# A minibinder against a PadR family regulator

The surface at issue was a mostly helical patch on a PadR family transcriptional regulator from the TACK group. It offered valine, isoleucine and tyrosine side chains, the exposed first turn of a helix, and several charges. A 75-residue minibinder covered it, mainly with its second and third helices.

Target sequence: MSAAYRRLIRKLTVENLWLYVLSLLKREPLYGYEVGEKIKKNFGFKPGKVTCYIVLHKLESEGLISSKHSPEKTRNTRSLGPQRKYYVLTAKGEKALERAKSFLKKLSQEL

Starting binder: GGETMDLEEFKEMFREWAKLENMTKEEFKGNLNIYADYLTDEVFEVVIEVDKDFDEDDLAGFFRQLAEKLEEILQ

The predicted pose of the binder on its target:
Amino acid sequence: MSAAYRRLIRKLTVENLWLYVLSLLKREPLYGYEVGEKIKKNFGFKPGKVTCYIVLHKLESEGLISSKHSPEKTRNTRSLGPQRKYYVLTAKGEKALERAKSFLKKLSQEL
Amino acid sequence: GGETMDLEEFKEMFREWAKLENMTKEEFKGNLNIYADYLTDEVFEVVIEVDKDFDEDDLAGFFRQLAEKLEEILQ
Repeated sequence: MSAAYRRLIRKLTVENLWLYVLSLLKREPLYGYEVGEKIKKNFGFKPGKVTCYIVLHKLESEGLISSKHSPEKTRNTRSLGPQRKYYVLTAKGEKALERAKSFLKKLSQEL
Repeated sequence: GGETMDLEEFKEMFREWAKLENMTKEEFKGNLNIYADYLTDEVFEVVIEVDKDFDEDDLAGFFRQLAEKLEEILQ
């Protein structure tokens, strides 16, 4: 596998993690701790924990996602865990995602 | 656009944080927030590399490795 191809994959996956984060949030709200595993399950690569944290922070500061606080859901609903931060997609975030998808589709068709 | 730090400012900041003994997770997250607001693509690529082998028990070591990688890559 060429170095150029490896650079492309890195650029399209972990270095642009926001695409995958926004795609997951379009389907359902997520706790921050779930994001990495959900990306692995749905897209086949696992981002690092600090990388996920930084991306979530940046996306929130840009207004593409928004955070809420609620008790962590446990298997036993009789006991509430500590409050956990979870994220939802904003309208601005949805627009940014759709613009990116359209760009990538057009790019793929023209190459 | 937002303001950014230059690479020497990032190196110095990470060296100072690497000296903190017994950094708590709260302190670690606070430090991440500081540079995340000024993050350049070049520094973020270094974060991704160091994060591959991140040891949650060595939070100050994370910043040490960032500073070392920036010195190594940006000679």

All structures were computed, and every verdict on binding was a prediction from a modelled interface, not a measurement. Each step made one edit to the best binder so far, which we'll call the parent.

## T4S

Let's begin in a binder loop, where Thr4, which had no stable contact with the target, became serine. Once T4S was introduced, the design became a far weaker binder in prediction. It could not be placed reliably on the target, and the contacts don't explain why a methyl group mattered so much. Thr4 stayed.

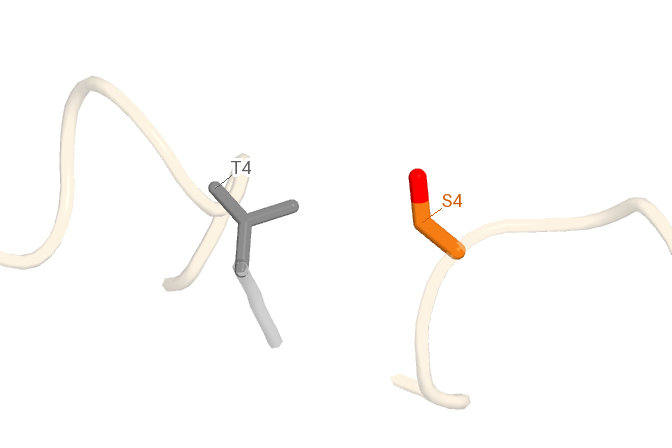
T4S laid onto the parent's pose, with the old side chain gray and the new orange; target residues, blue elsewhere, are too distant to draw. Only one of the repeated predictions is pictured each time, with dashes for its possible hydrogen bonds; the text follows the consensus of the predictions, so the two can differ.

## D6T

Nearby, Asp6, also without a lasting target contact, became threonine. In the presence of D6T, predicted binding appeared essentially unaffected. Thr6 found no partner either, suggesting that this charge mattered little. The parent was kept.

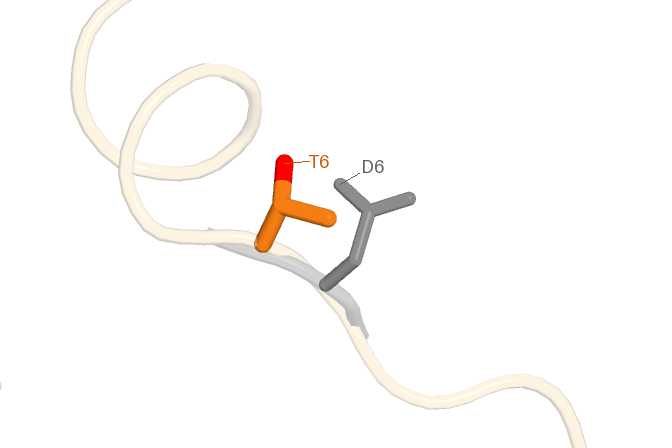
D6T, with no target residue close enough to draw.

## D37F

On the binder's second helix, Asp37 hydrogen-bonded to the target's His57, and phenylalanine took its place. Predicted binding after D37F was sharply reduced. No dependable pose emerged, perhaps because a large, oily ring was ill suited to this polar position. Asp37 stayed.

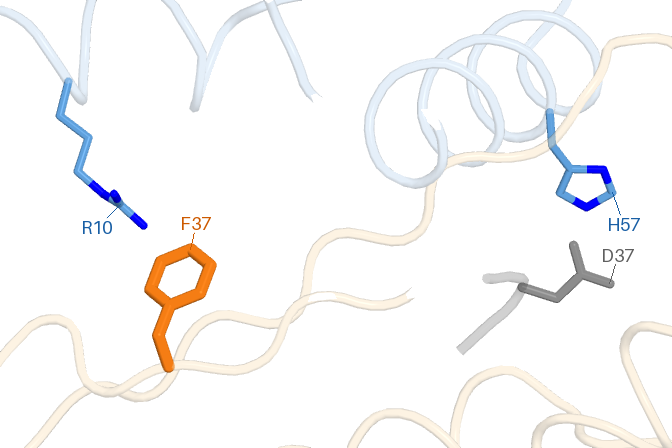
D37F laid onto the parent's pose, with target Arg10 and His57.

## E49K

Glu49, on the binder's third helix, formed a salt bridge with the target's Arg10. E49K rendered the binder far less potent than the parent in prediction. The complex was left uncertain; plausibly, lysine turned an attraction to Arg10 into repulsion. The edit was dropped.

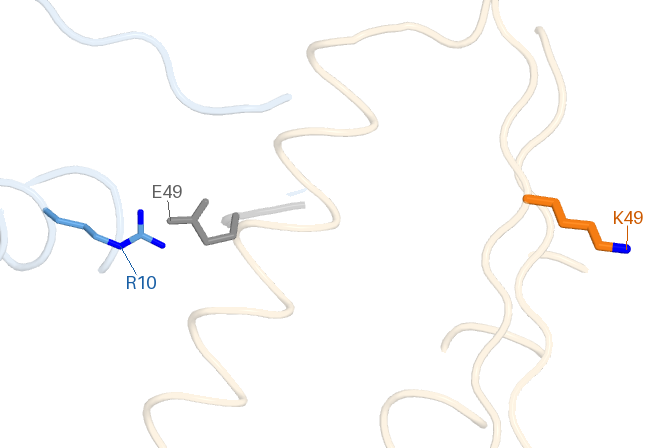
E49K laid onto the parent's pose, with target Arg10.

## Y35V

Back on the second helix, the binder's Tyr35 rested against the target's Ile54. The Y35V form was predicted to perform far better than the parent. Val35 still touched Ile54, and the binder's Leu39 now reached it too. Removing the bulky ring may have let the helices settle together. This became the parent.

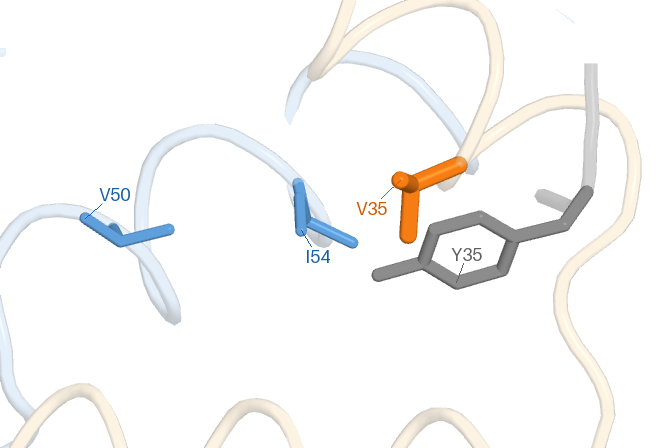
Y35V, with target Val50 and Ile54.

## L20N

Leu20 sat in a binder loop without a persistent target contact. Once L20N was introduced, the design became a tighter binder in prediction. Asn20 made no stable contact either, and the binder's Val35 lost its contact with the target's Ile54, so the interface offers no clear explanation. L20N was carried forward alongside Y35V.

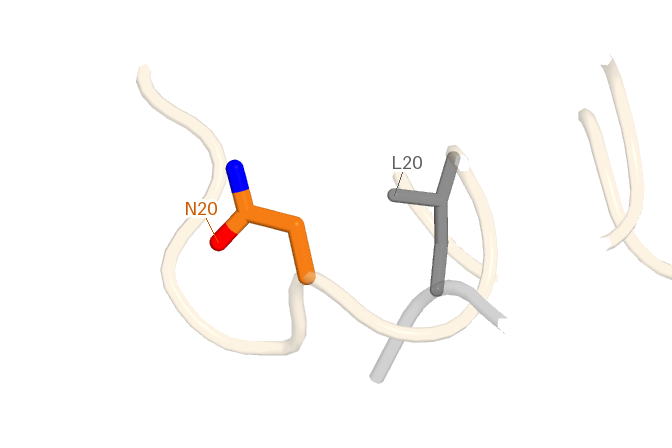
L20N, with no target residue near enough to show.

## D37E

Now the binder's Asp37, hydrogen-bonded to the target's His57, was lengthened to glutamate. In the presence of D37E, modelled binding appeared about the same, and the parent stood. Glu37 had no lasting target contact, so the hydrogen bond looked dispensable. Phenylalanine's earlier cost more likely came from its oily bulk or the lost charge.

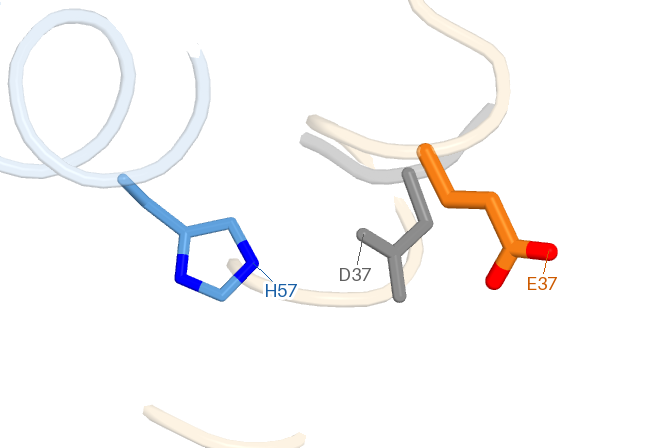
D37E, with target His57.

## D51E

The binder's Asp51, on the third helix, lay against the target's Gly48 and Val50, hydrogen-bonding to the backbone of Lys49, Val50 and Thr51 and to Thr51's side chain. Predicted binding after D51E was essentially unchanged. Glu51 kept all those contacts, while the binder's Ala36 gained one with the target's Ile54. A helix's first turn exposes backbone NH groups, and either acid could apparently cap them. Asp51 was retained.

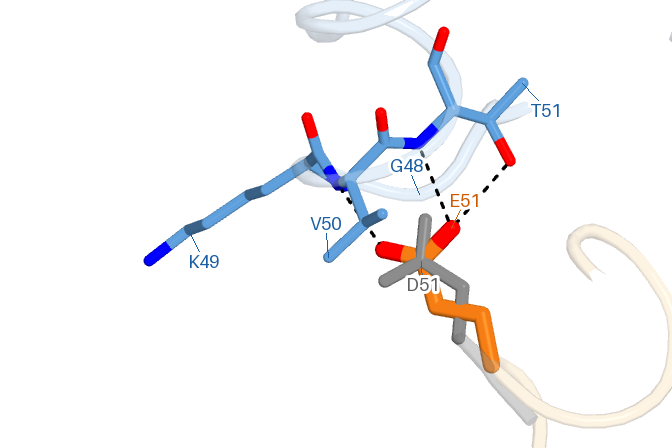
D51E, with target Gly48, Lys49, Val50 and Thr51.

## I48K

Ile48, on the same binder helix, nestled against the target's Val14 and Glu15. I48K rendered the binder much less potent in prediction, and was not kept. No reliable pose was found. Although lysine might pair with Glu15, burying its charge probably cost more than that could repay.

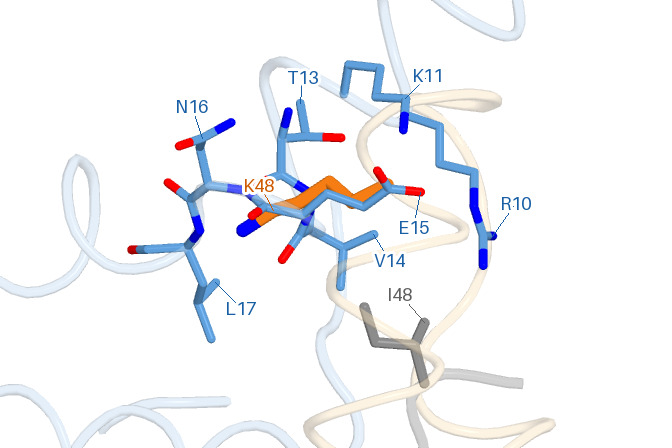
I48K laid onto the parent's pose, with target residues including Lys11, Val14 and Glu15.

## D51N

The binder's Asp51, capping the target helix at Lys49 through Thr51, next became asparagine. The D51N form was predicted to perform far worse than the parent. Yet Asn51 preserved the contacts, and the binder's Ala36 again reached the target's Ile54. Since glutamate was tolerated, the likely difference was negative charge, which suits the partially positive start of a helix. The parent was unchanged.

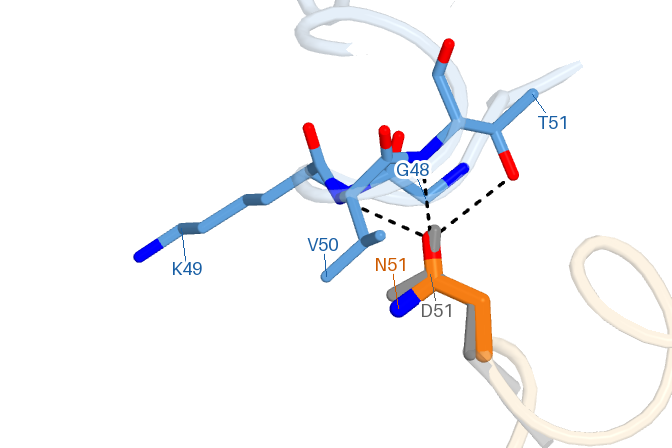
D51N, with target Gly48, Lys49, Val50 and Thr51.

## N33Q

Asn33, on the binder's second helix, hydrogen-bonded to the target's Tyr53 and His57 and leaned on the latter. Once N33Q was introduced, predicted binding became neither tighter nor weaker. Gln33 touched both rings but hydrogen-bonded only to Tyr53, and the binder's Ala36 met the target's Ile54. Extra packing may have offset the lost bond. Asn33 stayed.

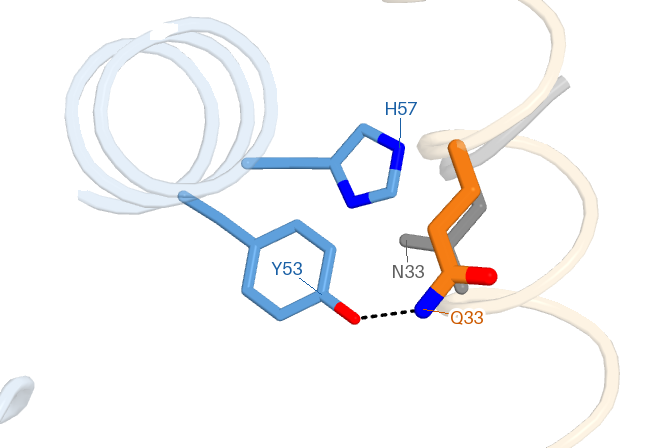
N33Q, with target Tyr53 and His57.

## L32Y

Next door, the binder's Leu32 lay against the target's Val50 and Tyr53. In the presence of L32Y, computed binding appeared greatly diminished. The binder had no trustworthy placement, possibly because tyrosine was too large and polar for leucine's space. The edit was set aside.

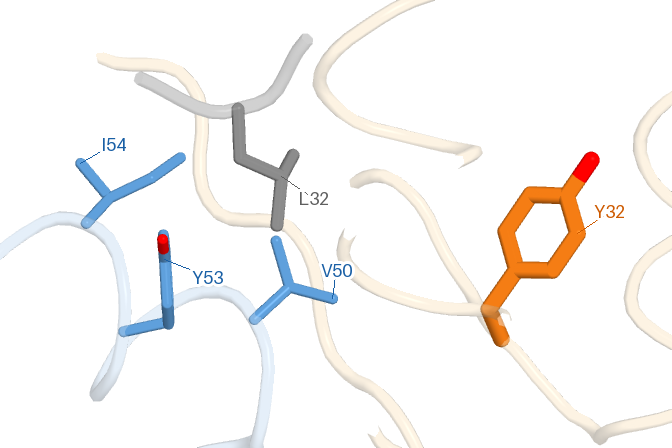
L32Y laid onto the parent's pose, with target Val50, Tyr53 and Ile54.

## V47M

In the parent, Val47 on the third helix touched the target's Ile54. Predicted binding after V47M was greatly reduced. No convincing complex formed, suggesting that the longer methionine crowded a close fit. Val47 remained.

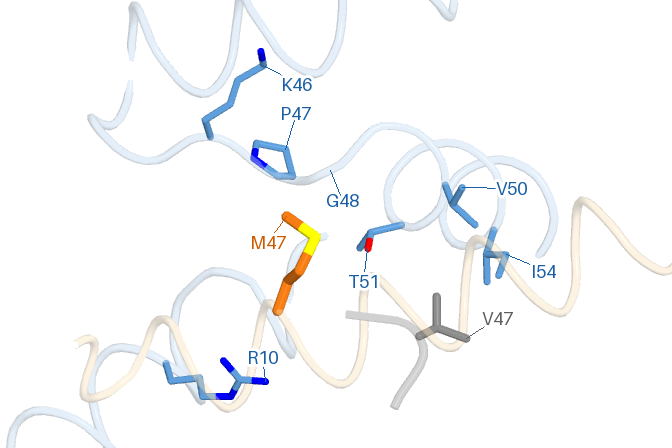
V47M laid onto the parent's pose, with target residues including Val50, Thr51 and Ile54.

## F62Y

From the binder's fourth helix, Phe62 reached the target's Val50. F62Y, which adds a hydroxyl, rendered the binder far less potent in prediction. The pose shifted, and Tyr62 held no stable target contact. The hydroxyl was perhaps hard to accommodate in nonpolar surroundings. Phe62 was kept.

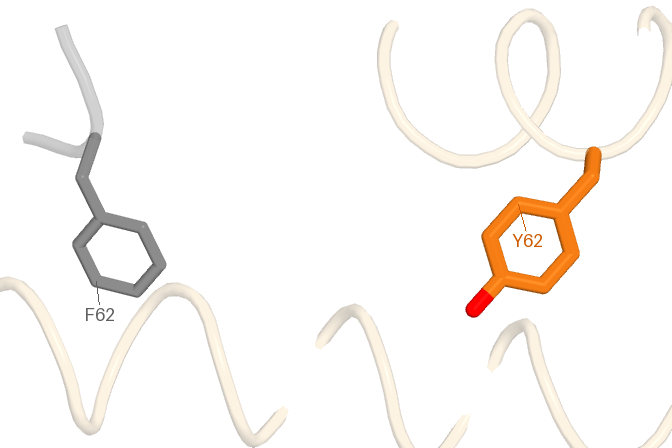
F62Y, with the parent laid onto the new pose and no target residue close enough to draw.

## E45R

Glu45, on the binder's third helix, formed a salt bridge with the target's Lys11 but also pressed against the like-charged Glu15. Which neighbour mattered more? The E45R form was predicted to perform far worse than the parent. Without a reliable pose we can only infer that facing Lys11 with a bulky positive group outweighed any attraction to Glu15. Glu45 stayed.

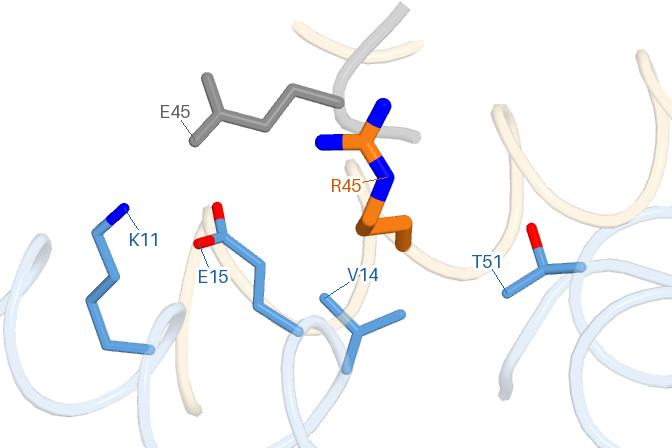
E45R laid onto the parent's pose, with target Lys11, Val14, Glu15 and Thr51.

## I48A

The binder's Ile48, against the target's Val14 and Glu15, was now trimmed to alanine. Once I48A was introduced, the design became a far weaker binder in prediction, and the parent stood. Its position on the target was unresolved. Together with I48K, this suggested a need for nonpolar bulk.

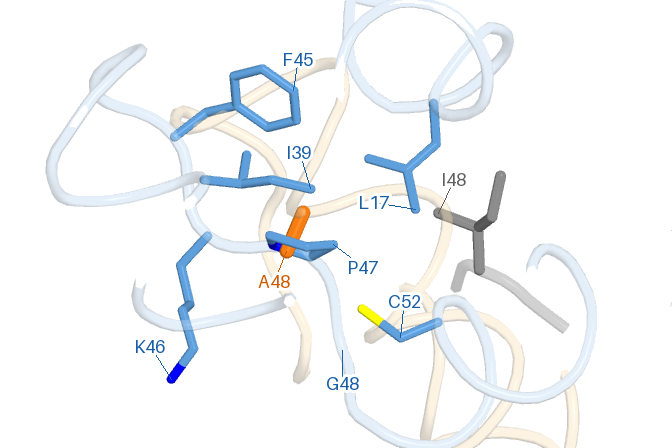
I48A laid onto the parent's pose, with target residues including Leu17, Phe45 and Pro47.

## V47Y

The binder's Val47, touching the target's Ile54, became tyrosine. In the presence of V47Y, predicted binding appeared severely diminished. As with methionine, no dependable pose emerged, consistent with room for only a compact side chain. The edit was dropped.

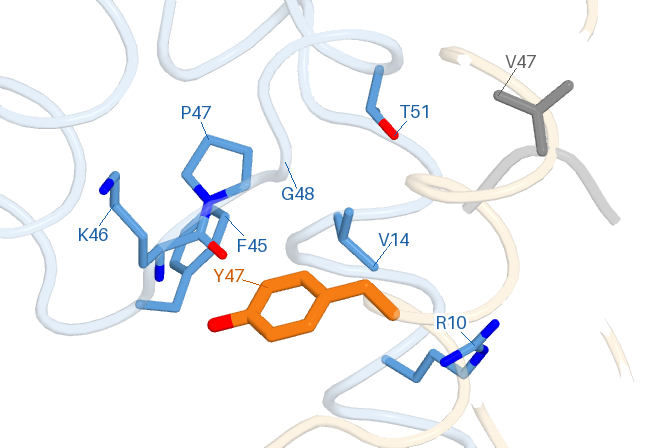
V47Y laid onto the parent's pose, with target residues including Arg10, Val14 and Thr51.

## A36T

Ala36, on the binder's second helix, sat against the target's His57. Predicted binding after A36T was about the same. Thr36 touched the target's His57 and Lys58, but the binder's Asn33 and Asp37 lost their hydrogen bonds to His57, so gains and losses may have cancelled. The parent was retained.

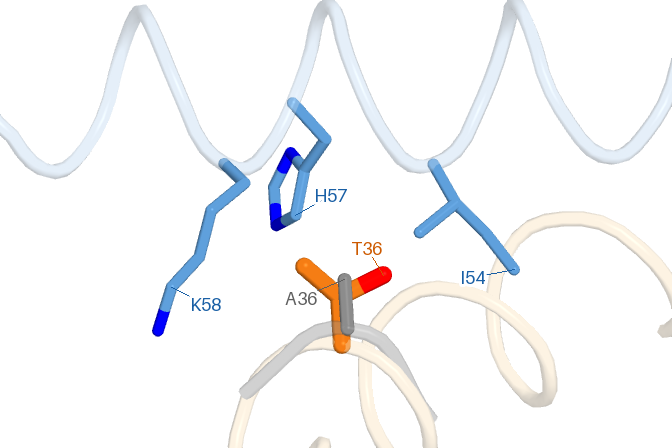
A36T, with target Ile54, His57 and Lys58.

## Y35V+L20N

The best design overall carried Y35V+L20N and was predicted to bind far better than the start.

Final binder: GGETMDLEEFKEMFREWAKNENMTKEEFKGNLNIVADYLTDEVFEVVIEVDKDFDEDDLAGFFRQLAEKLEEILQ

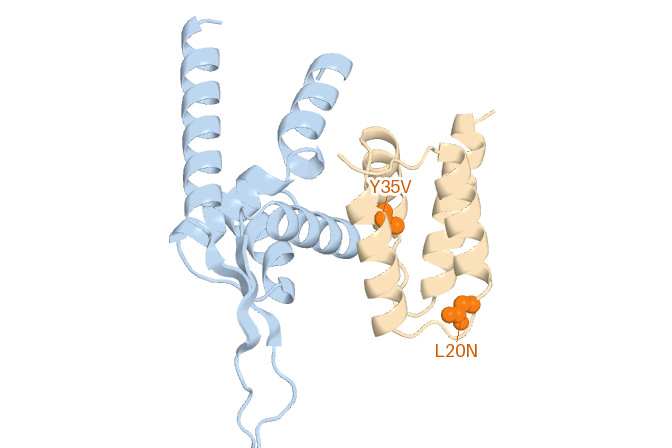
The final complex, with the target pale blue, the binder pale orange and the Y35V+L20N side chains as orange spheres.

## What this target wants from a binder

The predictions favored a closely fitted nonpolar core. The binder's Phe28, Leu32, Phe54 and Phe62 gathered around the target's Val50, while its Phe44 met the target's Glu15, Thr51 and Val55; of these, only Leu32 and Phe62 were varied, and neither tolerated tyrosine. The predictions also favored compact Val47 against the target's Ile54, and a full-sized, nonpolar Ile48 against its Val14 and Glu15. In the binder, valine outdid tyrosine at 35, and asparagine outdid leucine at 20, away from the interface.

Around that core, they favored acids on the binder: aspartate or glutamate at 51 to cap the target helix, either one at 37, Glu45 facing the target's Lys11, and Glu49, which paired with its Arg10 in the starting design. Binder positions 33, 36 and 37, near the target's His57, accepted modest edits even when hydrogen bonds were lost.

So the predictions argued against enlarging binder position 47, shrinking or charging 48, neutralizing 51, reversing the charge at 45 or 49, and putting phenylalanine at 37. And T4S cautioned that even a small edit outside the interface can carry a large predicted cost.